User: The target is a bacterial (2Fe-2S)-binding protein, and the binder is an antibody Fv.

Target sequence: MPKIEAETANGTVAFEAPKGNKLVLAIEDAGIDILHRCGGNARCTTCRVEILAGDPGEMGELERDRLAMESELADNVRLSCQIHINDDLKVRVINQASVRGMDAGPRPLED

Starting Fv: VH: EVKLQQSGAELVMPGASVKMSCKASGYTSDYYIMHWVKQRPGQGLEWIGAILLYTGQTSYNQKFKGKATLTVDESSSTAYMQLSSLTSEDSAVYYCARRYYGLNYWGQGTTLTVSS VL: DIVMTQSQKFMSTSVGDRVSVTCKASQNVGSFLAWYQQKPGQSPKALIYSASKRSSGVPDRFTGSGSGTDFTLTISNVQSEDLAKYFCQQSKQRPVTFGGGTKLEIK

Co-folded model of the target and the binder:
Amino acid sequence: MPKIEAETANGTVAFEAPKGNKLVLAIEDAGIDILHRCGGNARCTTCRVEILAGDPGEMGELERDRLAMESELADNVRLSCQIHINDDLKVRVINQASVRGMDAGPRPLED
Amino acid sequence: EVKLQQSGAELVMPGASVKMSCKASGYTSDYYIMHWVKQRPGQGLEWIGAILLYTGQTSYNQKFKGKATLTVDESSSTAYMQLSSLTSEDSAVYYCARRYYGLNYWGQGTTLTVSS
Amino acid sequence: DIVMTQSQKFMSTSVGDRVSVTCKASQNVGSFLAWYQQKPGQSPKALIYSASKRSSGVPDRFTGSGSGTDFTLTISNVQSEDLAKYFCQQSKQRPVTFGGGTKLEIK
Repeated sequence: MPKIEAETANGTVAFEAPKGNKLVLAIEDAGIDILHRCGGNARCTTCRVEILAGDPGEMGELERDRLAMESELADNVRLSCQIHINDDLKVRVINQASVRGMDAGPRPLED
Repeated sequence: EVKLQQSGAELVMPGASVKMSCKASGYTSDYYIMHWVKQRPGQGLEWIGAILLYTGQTSYNQKFKGKATLTVDESSSTAYMQLSSLTSEDSAVYYCARRYYGLNYWGQGTTLTVSS
Repeated sequence: DIVMTQSQKFMSTSVGDRVSVTCKASQNVGSFLAWYQQKPGQSPKALIYSASKRSSGVPDRFTGSGSGTDFTLTISNVQSEDLAKYFCQQSKQRPVTFGGGTKLEIK
């Protein structure tokens, strides 16, 4: 089972997630209040993470096109709603509901 | 099926501005960015910029900043491009296009002629 | 800006032949490369995305290959309707840039 290490505002959280799961859901199910304001549809960037180690898989066309709208993102930024877990990952969660003072948004679809 | 219908050809004077439209029809539940592309006769394609239809957020080719302004009316699924301070170099066919596994959906093009 | 170069401006071939259109990027674009077909008087149509993946409805005689800086569109069993101009496009980095195009003529 892939092991995920997520850096958060409150420290690093380590957990396991099934292969094939959406990363944004695995992070939320581990008790981390990651933002997903658009509901996991690549319409926003609030679910973005930095990939610190491991292979998140290829970036899809929708994710890449959405991220290309931003002028100042680091090269290792991905949309966690667009990542399906394949192997161990180390990530940094960029936006948390408790930090930003807002509702996390609709839960993304598992499919 | 998504269809992109662009506004009709324009004949304008140098120094004027023009605003052309691109109306999307057909269903998609997915992400929607509208791209704009310029093609002068016998020449290649130049990317002008893109606009996120749900928020109006834009990304421009630096070459076209100040020349092109992209806007959207989400309620009518219509994207607009305004070109300002027109010169003969702006005479071209202008396309809107939507990405879905490549730029799969293109409008029919709007021909702009800037006469001296 | 990333410059996309298609060194062959014109190519002539016959029905049934195999042709290859090349495209070179001035910088590594990974697999963020697409190919488009534009027939006379028409809008461009997508053929290939992500360097090697065919767009919906594109015949399998069109294949894309390459990564990084050197890319090839191969058309096997050329048909008369393949008379068109072919463009590559990178989307690794803004601004999105296109190759100058290769015009394929059928004898």

Where is the site?

Reply: It centers on a helical stretch of the target containing E61, L62, R64, D65, R66, A68 and M69, with loop residues R43, M59, G60 and E70 nearby. Numbering is sequential along each chain, including VH and VL. All structures and outcomes here are computed, and none has been checked by experiment.

User: One mutant has L to S at VH position 52 and F to Y at VL position 32. The leucine rests against target R66, the phenylalanine against target R64. Which should bind more tightly, this mutant or the start?

Reply: The start is predicted to, so it remains our working design. The mutant has no reliable placement. Losing the leucine's nonpolar bulk may hurt, but the pair does not isolate that effect.

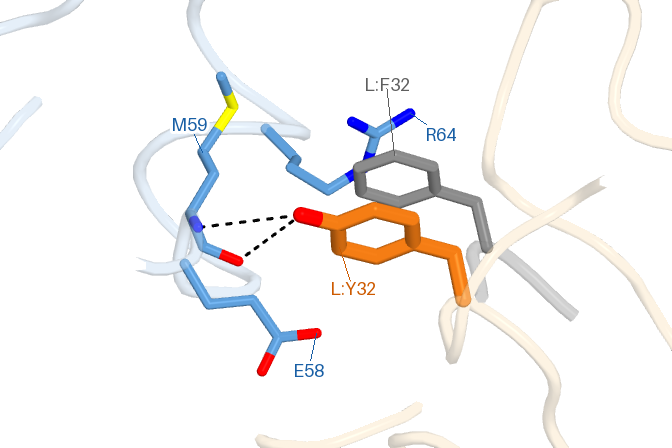
F to Y at VL position 32 is shown near target E58, M59 and R64, with the old side chain gray, the new one orange and target residues blue. Here and below, any dashes link polar atoms that lie close in one sampled model; a bond that most other predictions lack is treated as absent in the text.

User: Take Y to R at VH position 54 with R to E at VL position 94. The old residues contact target R43 and A68, respectively. Should this bind worse than the working design?

Reply: Yes, far worse by prediction, with no dependable pose. The new arginine might repel target R43, though the VL charge reversal could also contribute.

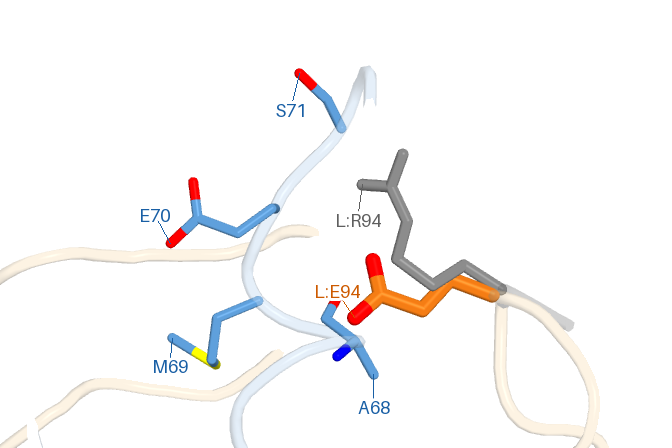
R to E at VL position 94 is overlaid on the earlier pose beside target A68, M69, E70 and S71.

User: VH D30 grazes target L62, and VL S91 hydrogen-bonds to target R64. Does D to W at VH position 30, with S to Y at VL position 91, affect binding at all?

Reply: Yes, predicted binding weakens greatly, and the pose becomes uncertain. Both substitutions replace small polar groups with large rings, which may be hard to accommodate.

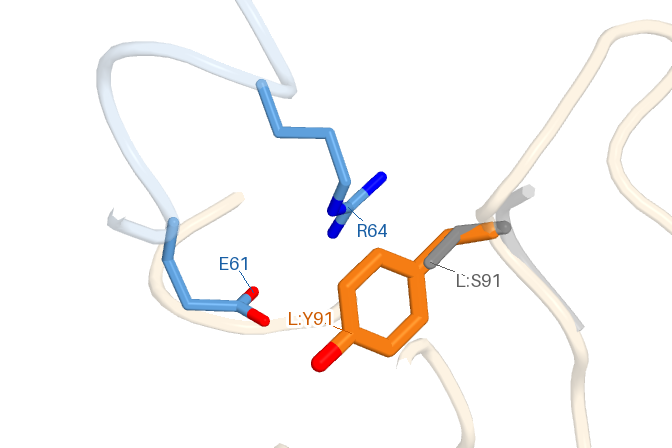
S to Y at VL position 91 is overlaid on the earlier pose beside target E61 and R64.

User: Does D to P at VH position 30 alone, beside target L62, make the Fv bind less well?

Reply: Yes, it is expected to bind much less well, and no trustworthy pose emerges. The aspartate's faint contact does not explain this. Proline may distort the loop.

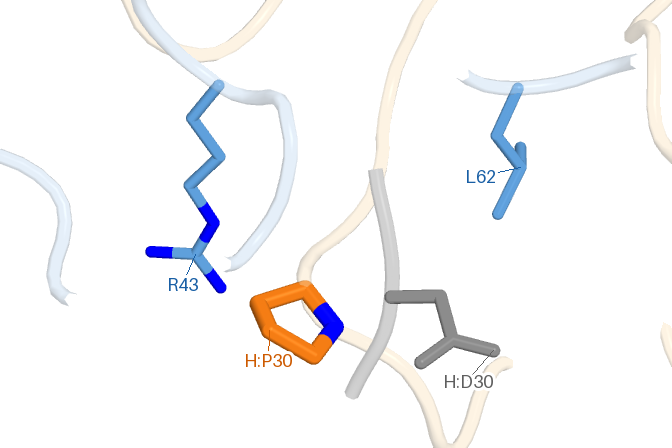
D to P at VH position 30 is overlaid on the earlier pose near target R43 and L62.

User: Consider S to Q at VH position 29 with Y to K at VL position 49. The serine skims target R43, and the framework tyrosine lies against target E61. Which binds more tightly, mutant or working design?

Reply: The working design, as modelled. Lysine could in principle pair with target E61, but no reliable pose supports that. The tyrosine ring may be missed.

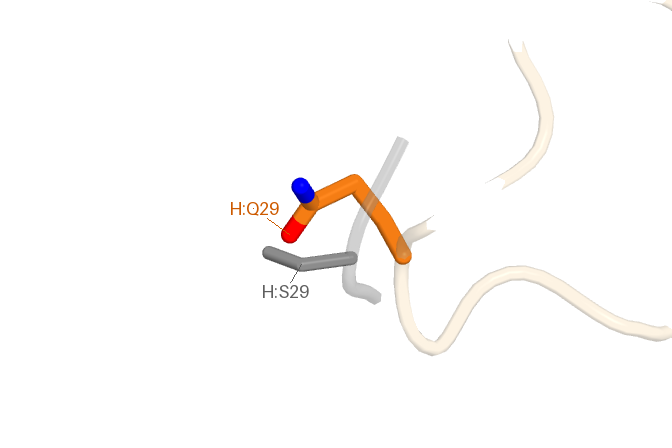
S to Q at VH position 29 is shown with no target residue close enough to draw.

User: Should D to R at VH position 30, with S to V at VL position 91, bind worse? These again replace residues touching target L62 and R64.

Reply: Yes, the prediction is far worse, without a settled pose. Valine lacks serine's hydrogen-bonding hydroxyl, but the VH substitution could account for the loss by itself.

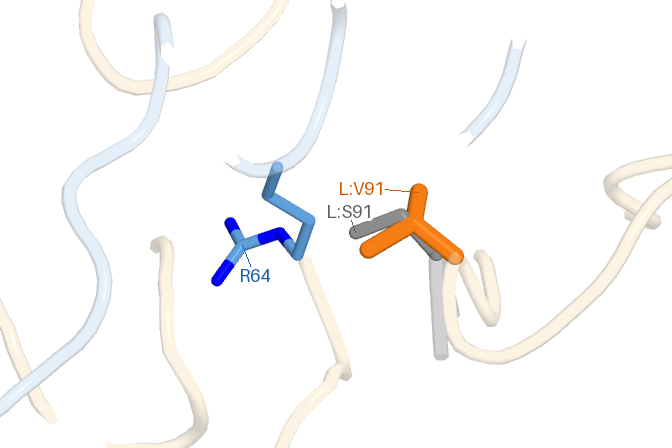
S to V at VL position 91 is shown beside target R64.

User: Does D to Q at VH position 30 alone do anything, given how lightly the aspartate meets target L62?

Reply: Yes, it sharply weakens computed binding and leaves the placement unresolved. Since even a polar replacement fares badly, the loop may depend on aspartate's short shape.

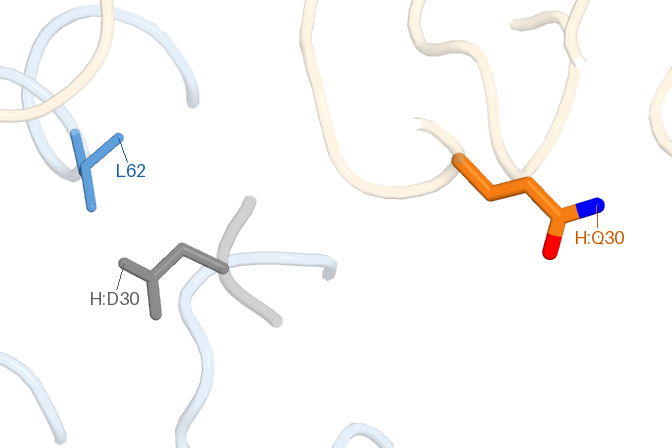
D to Q at VH position 30 is overlaid on the earlier pose near target L62.

User: VH Y54 leans on target R43. Does the mutant with Y to D at position 54 bind less well?

Reply: No, it is predicted to bind better and becomes the working design. VH D54 forms a salt bridge with target R43. Elsewhere, VL F32 gains contact with target M59, while VL S91 loses its backbone hydrogen bond to target R64. Complementary charge probably explains the gain, which also fits the poor result of the pair containing arginine here.

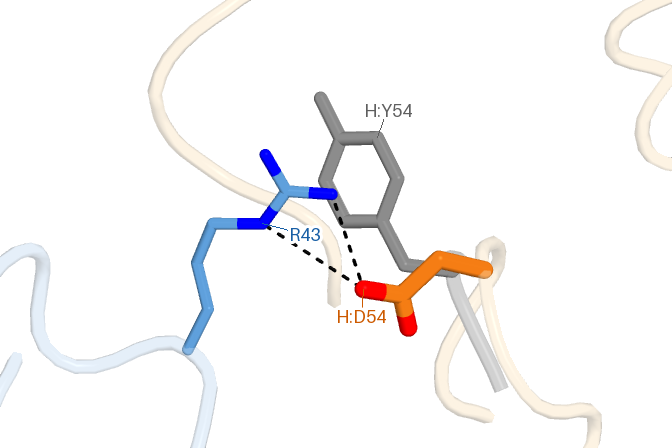
Y to D at VH position 54 is shown beside target R43.

User: Now take Y to N at VL position 49 and R to V at VL position 94. The tyrosine contacts target E61. The arginine now makes a salt bridge and a backbone hydrogen bond with target D65, and lies against A68 and M69. Which design binds more tightly?

Reply: The working design, by a wide predicted margin. The mutant cannot be placed with confidence. Losing the ring, the arginine's polar contacts or both may be responsible.

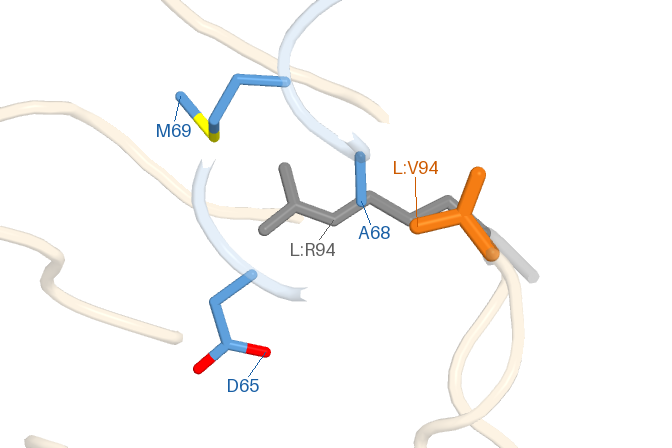
R to V at VL position 94 is shown with target D65, A68 and M69.

User: VH Y100 has no consistent target contact. Should Y to G at position 100 bind worse?

Reply: No, it should bind about the same, so the tyrosine stays. Glycine makes no steady contact either, suggesting that little depends on this ring here.

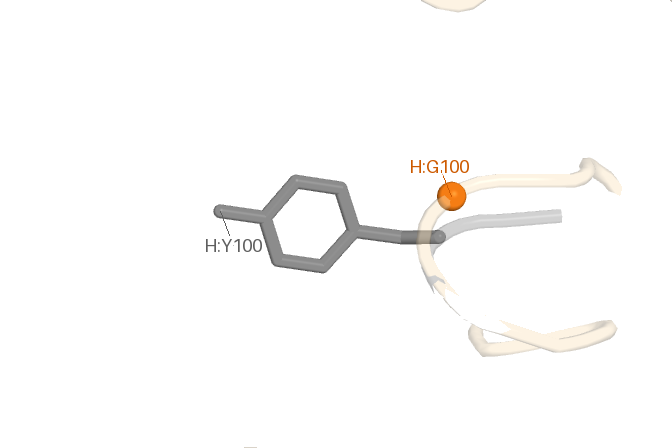
Y to G at VH position 100 is shown with no target residue within drawing range.

User: VL S91 now only brushes target R64. Does S to E at position 91 change binding?

Reply: Not really; it is neutral in the prediction and is not kept. The glutamate gains a salt bridge and a backbone hydrogen bond with target R64, but sits near the negative target E61. VH Y101 also gains a backbone hydrogen bond to target E61, while VL F32 loses target M59. The gains and costs may cancel.

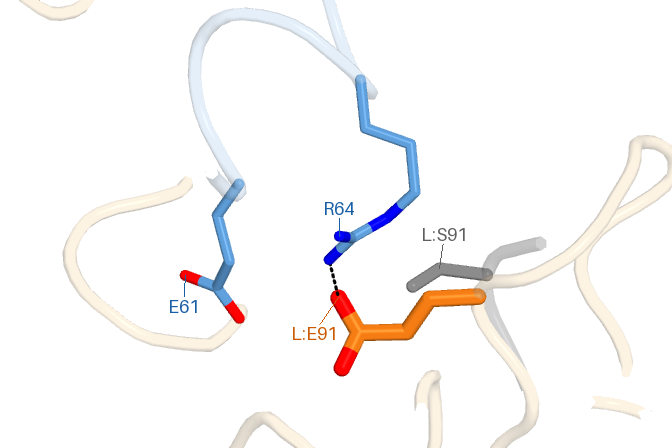
S to E at VL position 91 is shown with target E61 and R64.

User: VH T58 just reaches target M69. Does T to D at position 58 bind less well?

Reply: No, it is expected to bind just as well, and the working design stands. Aspartate makes the same marginal contact, so its charge probably has little to act on.

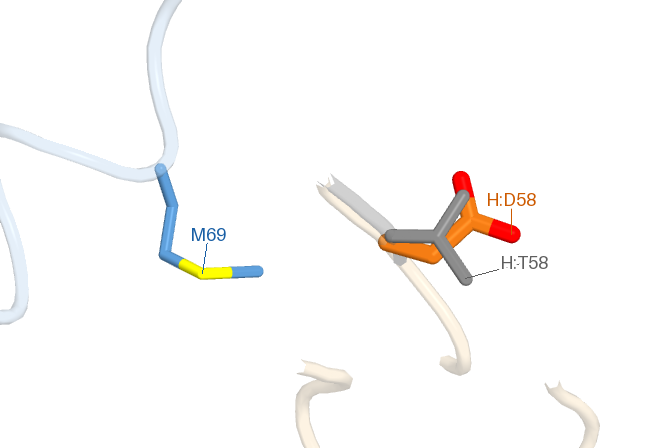
T to D at VH position 58 is shown near target M69.

User: Consider Y to F at VH position 101 with F to Y at VL position 32. VH Y101 grazes target E61, while VL F32 rests on target M59, E61 and R64. Which binds more tightly, this or the working design?

Reply: Neither; their predictions look equivalent, and neither substitution is kept. VH F101 has no steady contact, and VL Y32 packs only against target R64. This tolerance hints that the serine at VH position 52 caused the first mutant's loss.

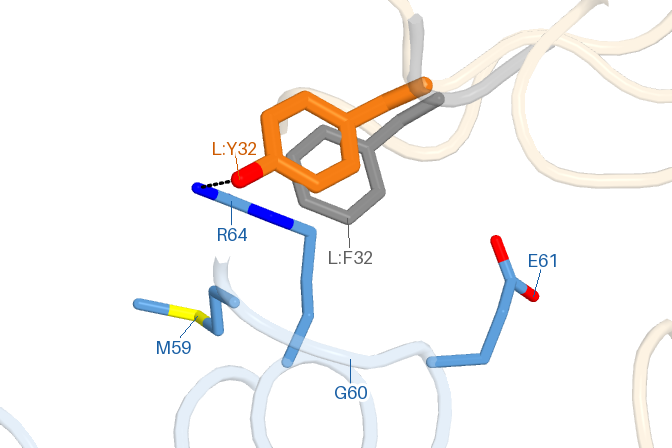
F to Y at VL position 32 is shown with target M59, G60, E61 and R64.

User: VH A50 lightly touches target M69. Should A to F at position 50 bind worse?

Reply: Yes, far worse as computed, with no convincing pose. The ring probably takes up space that the target's methionine needs.

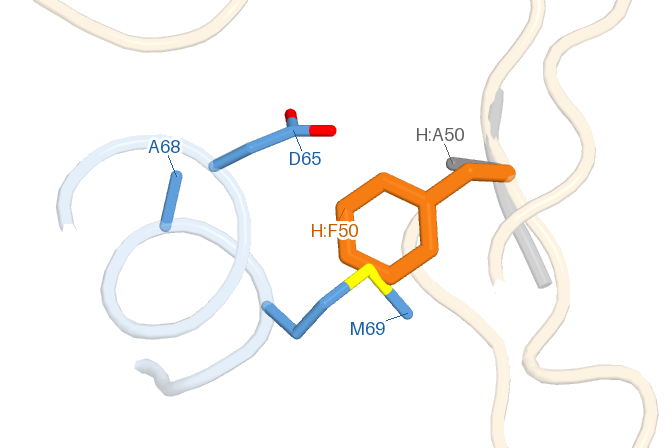
A to F at VH position 50 is overlaid on the earlier pose with target D65, A68 and M69.

User: Does S to D at VH position 29, with R to H at VL position 94, do anything? The serine now lacks steady contact, while the arginine engages target D65, A68 and M69.

Reply: Yes, predicted binding strengthens, and both join the working design. VL H94 gives up the bonds to target D65, keeps packing against A68 and M69, and hydrogen-bonds to the A68 backbone. VL K92 gains a backbone hydrogen bond to target R64, while VH Q57 loses one to the target M69 backbone. VH D29 has no steady contact, so histidine's compact polar ring is the likelier cause, though the pair cannot establish that.

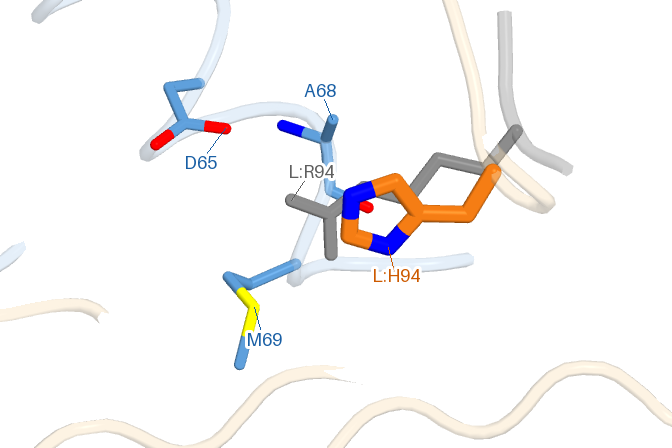
R to H at VL position 94 is shown with target D65, A68 and M69.

User: Take D to N at VH position 30 and L to I at VH position 52. The aspartate skims target L62, and the leucine lies against target R66 and M69. Does this mutant bind less well?

Reply: No, it is modelled to bind better, and both are kept. VH N30 has no steady contact, and VH I52 retains the leucine's partners. VH Q57 gains a hydrogen bond to target R66, and VL F32 gains packing against target E61. Asparagine may preserve aspartate's shape where the other replacements could not, and isoleucine may adjust the fit, but neither earns sole credit.

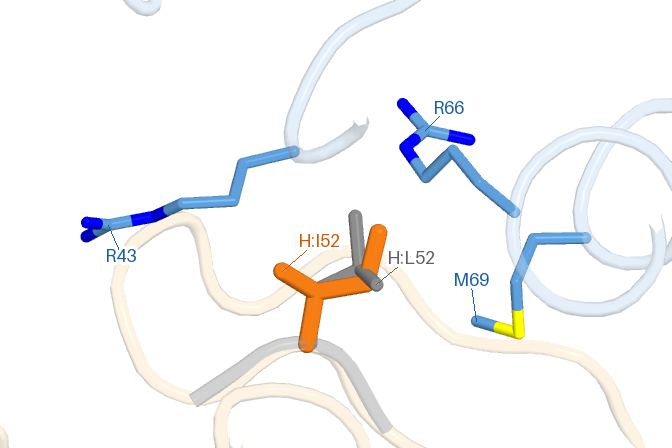
L to I at VH position 52 is shown with target R43, R66 and M69.

User: Which design is best overall?

Reply: This last one, carrying VH D29, N30, I52 and D54 with VL H94. Its predicted binding is far better than the start's, and its modelled interface is moderately confident.

Final Fv: VH: EVKLQQSGAELVMPGASVKMSCKASGYTDNYYIMHWVKQRPGQGLEWIGAIILDTGQTSYNQKFKGKATLTVDESSSTAYMQLSSLTSEDSAVYYCARRYYGLNYWGQGTTLTVSS VL: DIVMTQSQKFMSTSVGDRVSVTCKASQNVGSFLAWYQQKPGQSPKALIYSASKRSSGVPDRFTGSGSGTDFTLTISNVQSEDLAKYFCQQSKQHPVTFGGGTKLEIK

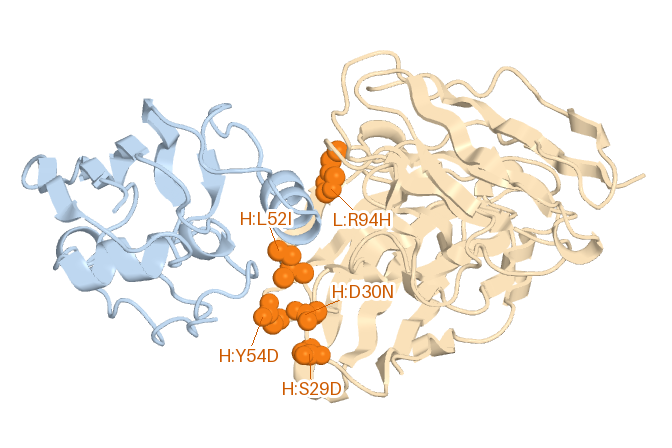
The whole final complex shows the target in pale blue and the binder in pale orange, with side chains that differ from the start as orange spheres.

User: What does this target want from a binder?

Reply: The predictions favor complementary charges: aspartate at VH position 54 for target R43, and the unchanged VH R99 for target E61 and D65. Around target M69, they favor a small VH A50 alongside aliphatic VH I33 and I52, with a compact polar ring at VL position 94. VH Q57 supplies hydrogen bonds to target R66 and E70, while an aromatic at VL position 32 covers target R64.

They disfavor a bulky ring at VH position 50, and proline or longer side chains at VH position 30, where aspartate or asparagine fits. Paired substitutions also caution, less firmly, against serine at VH position 52, arginine at VH position 54, glutamate or valine at VL position 94, and replacing VL Y49.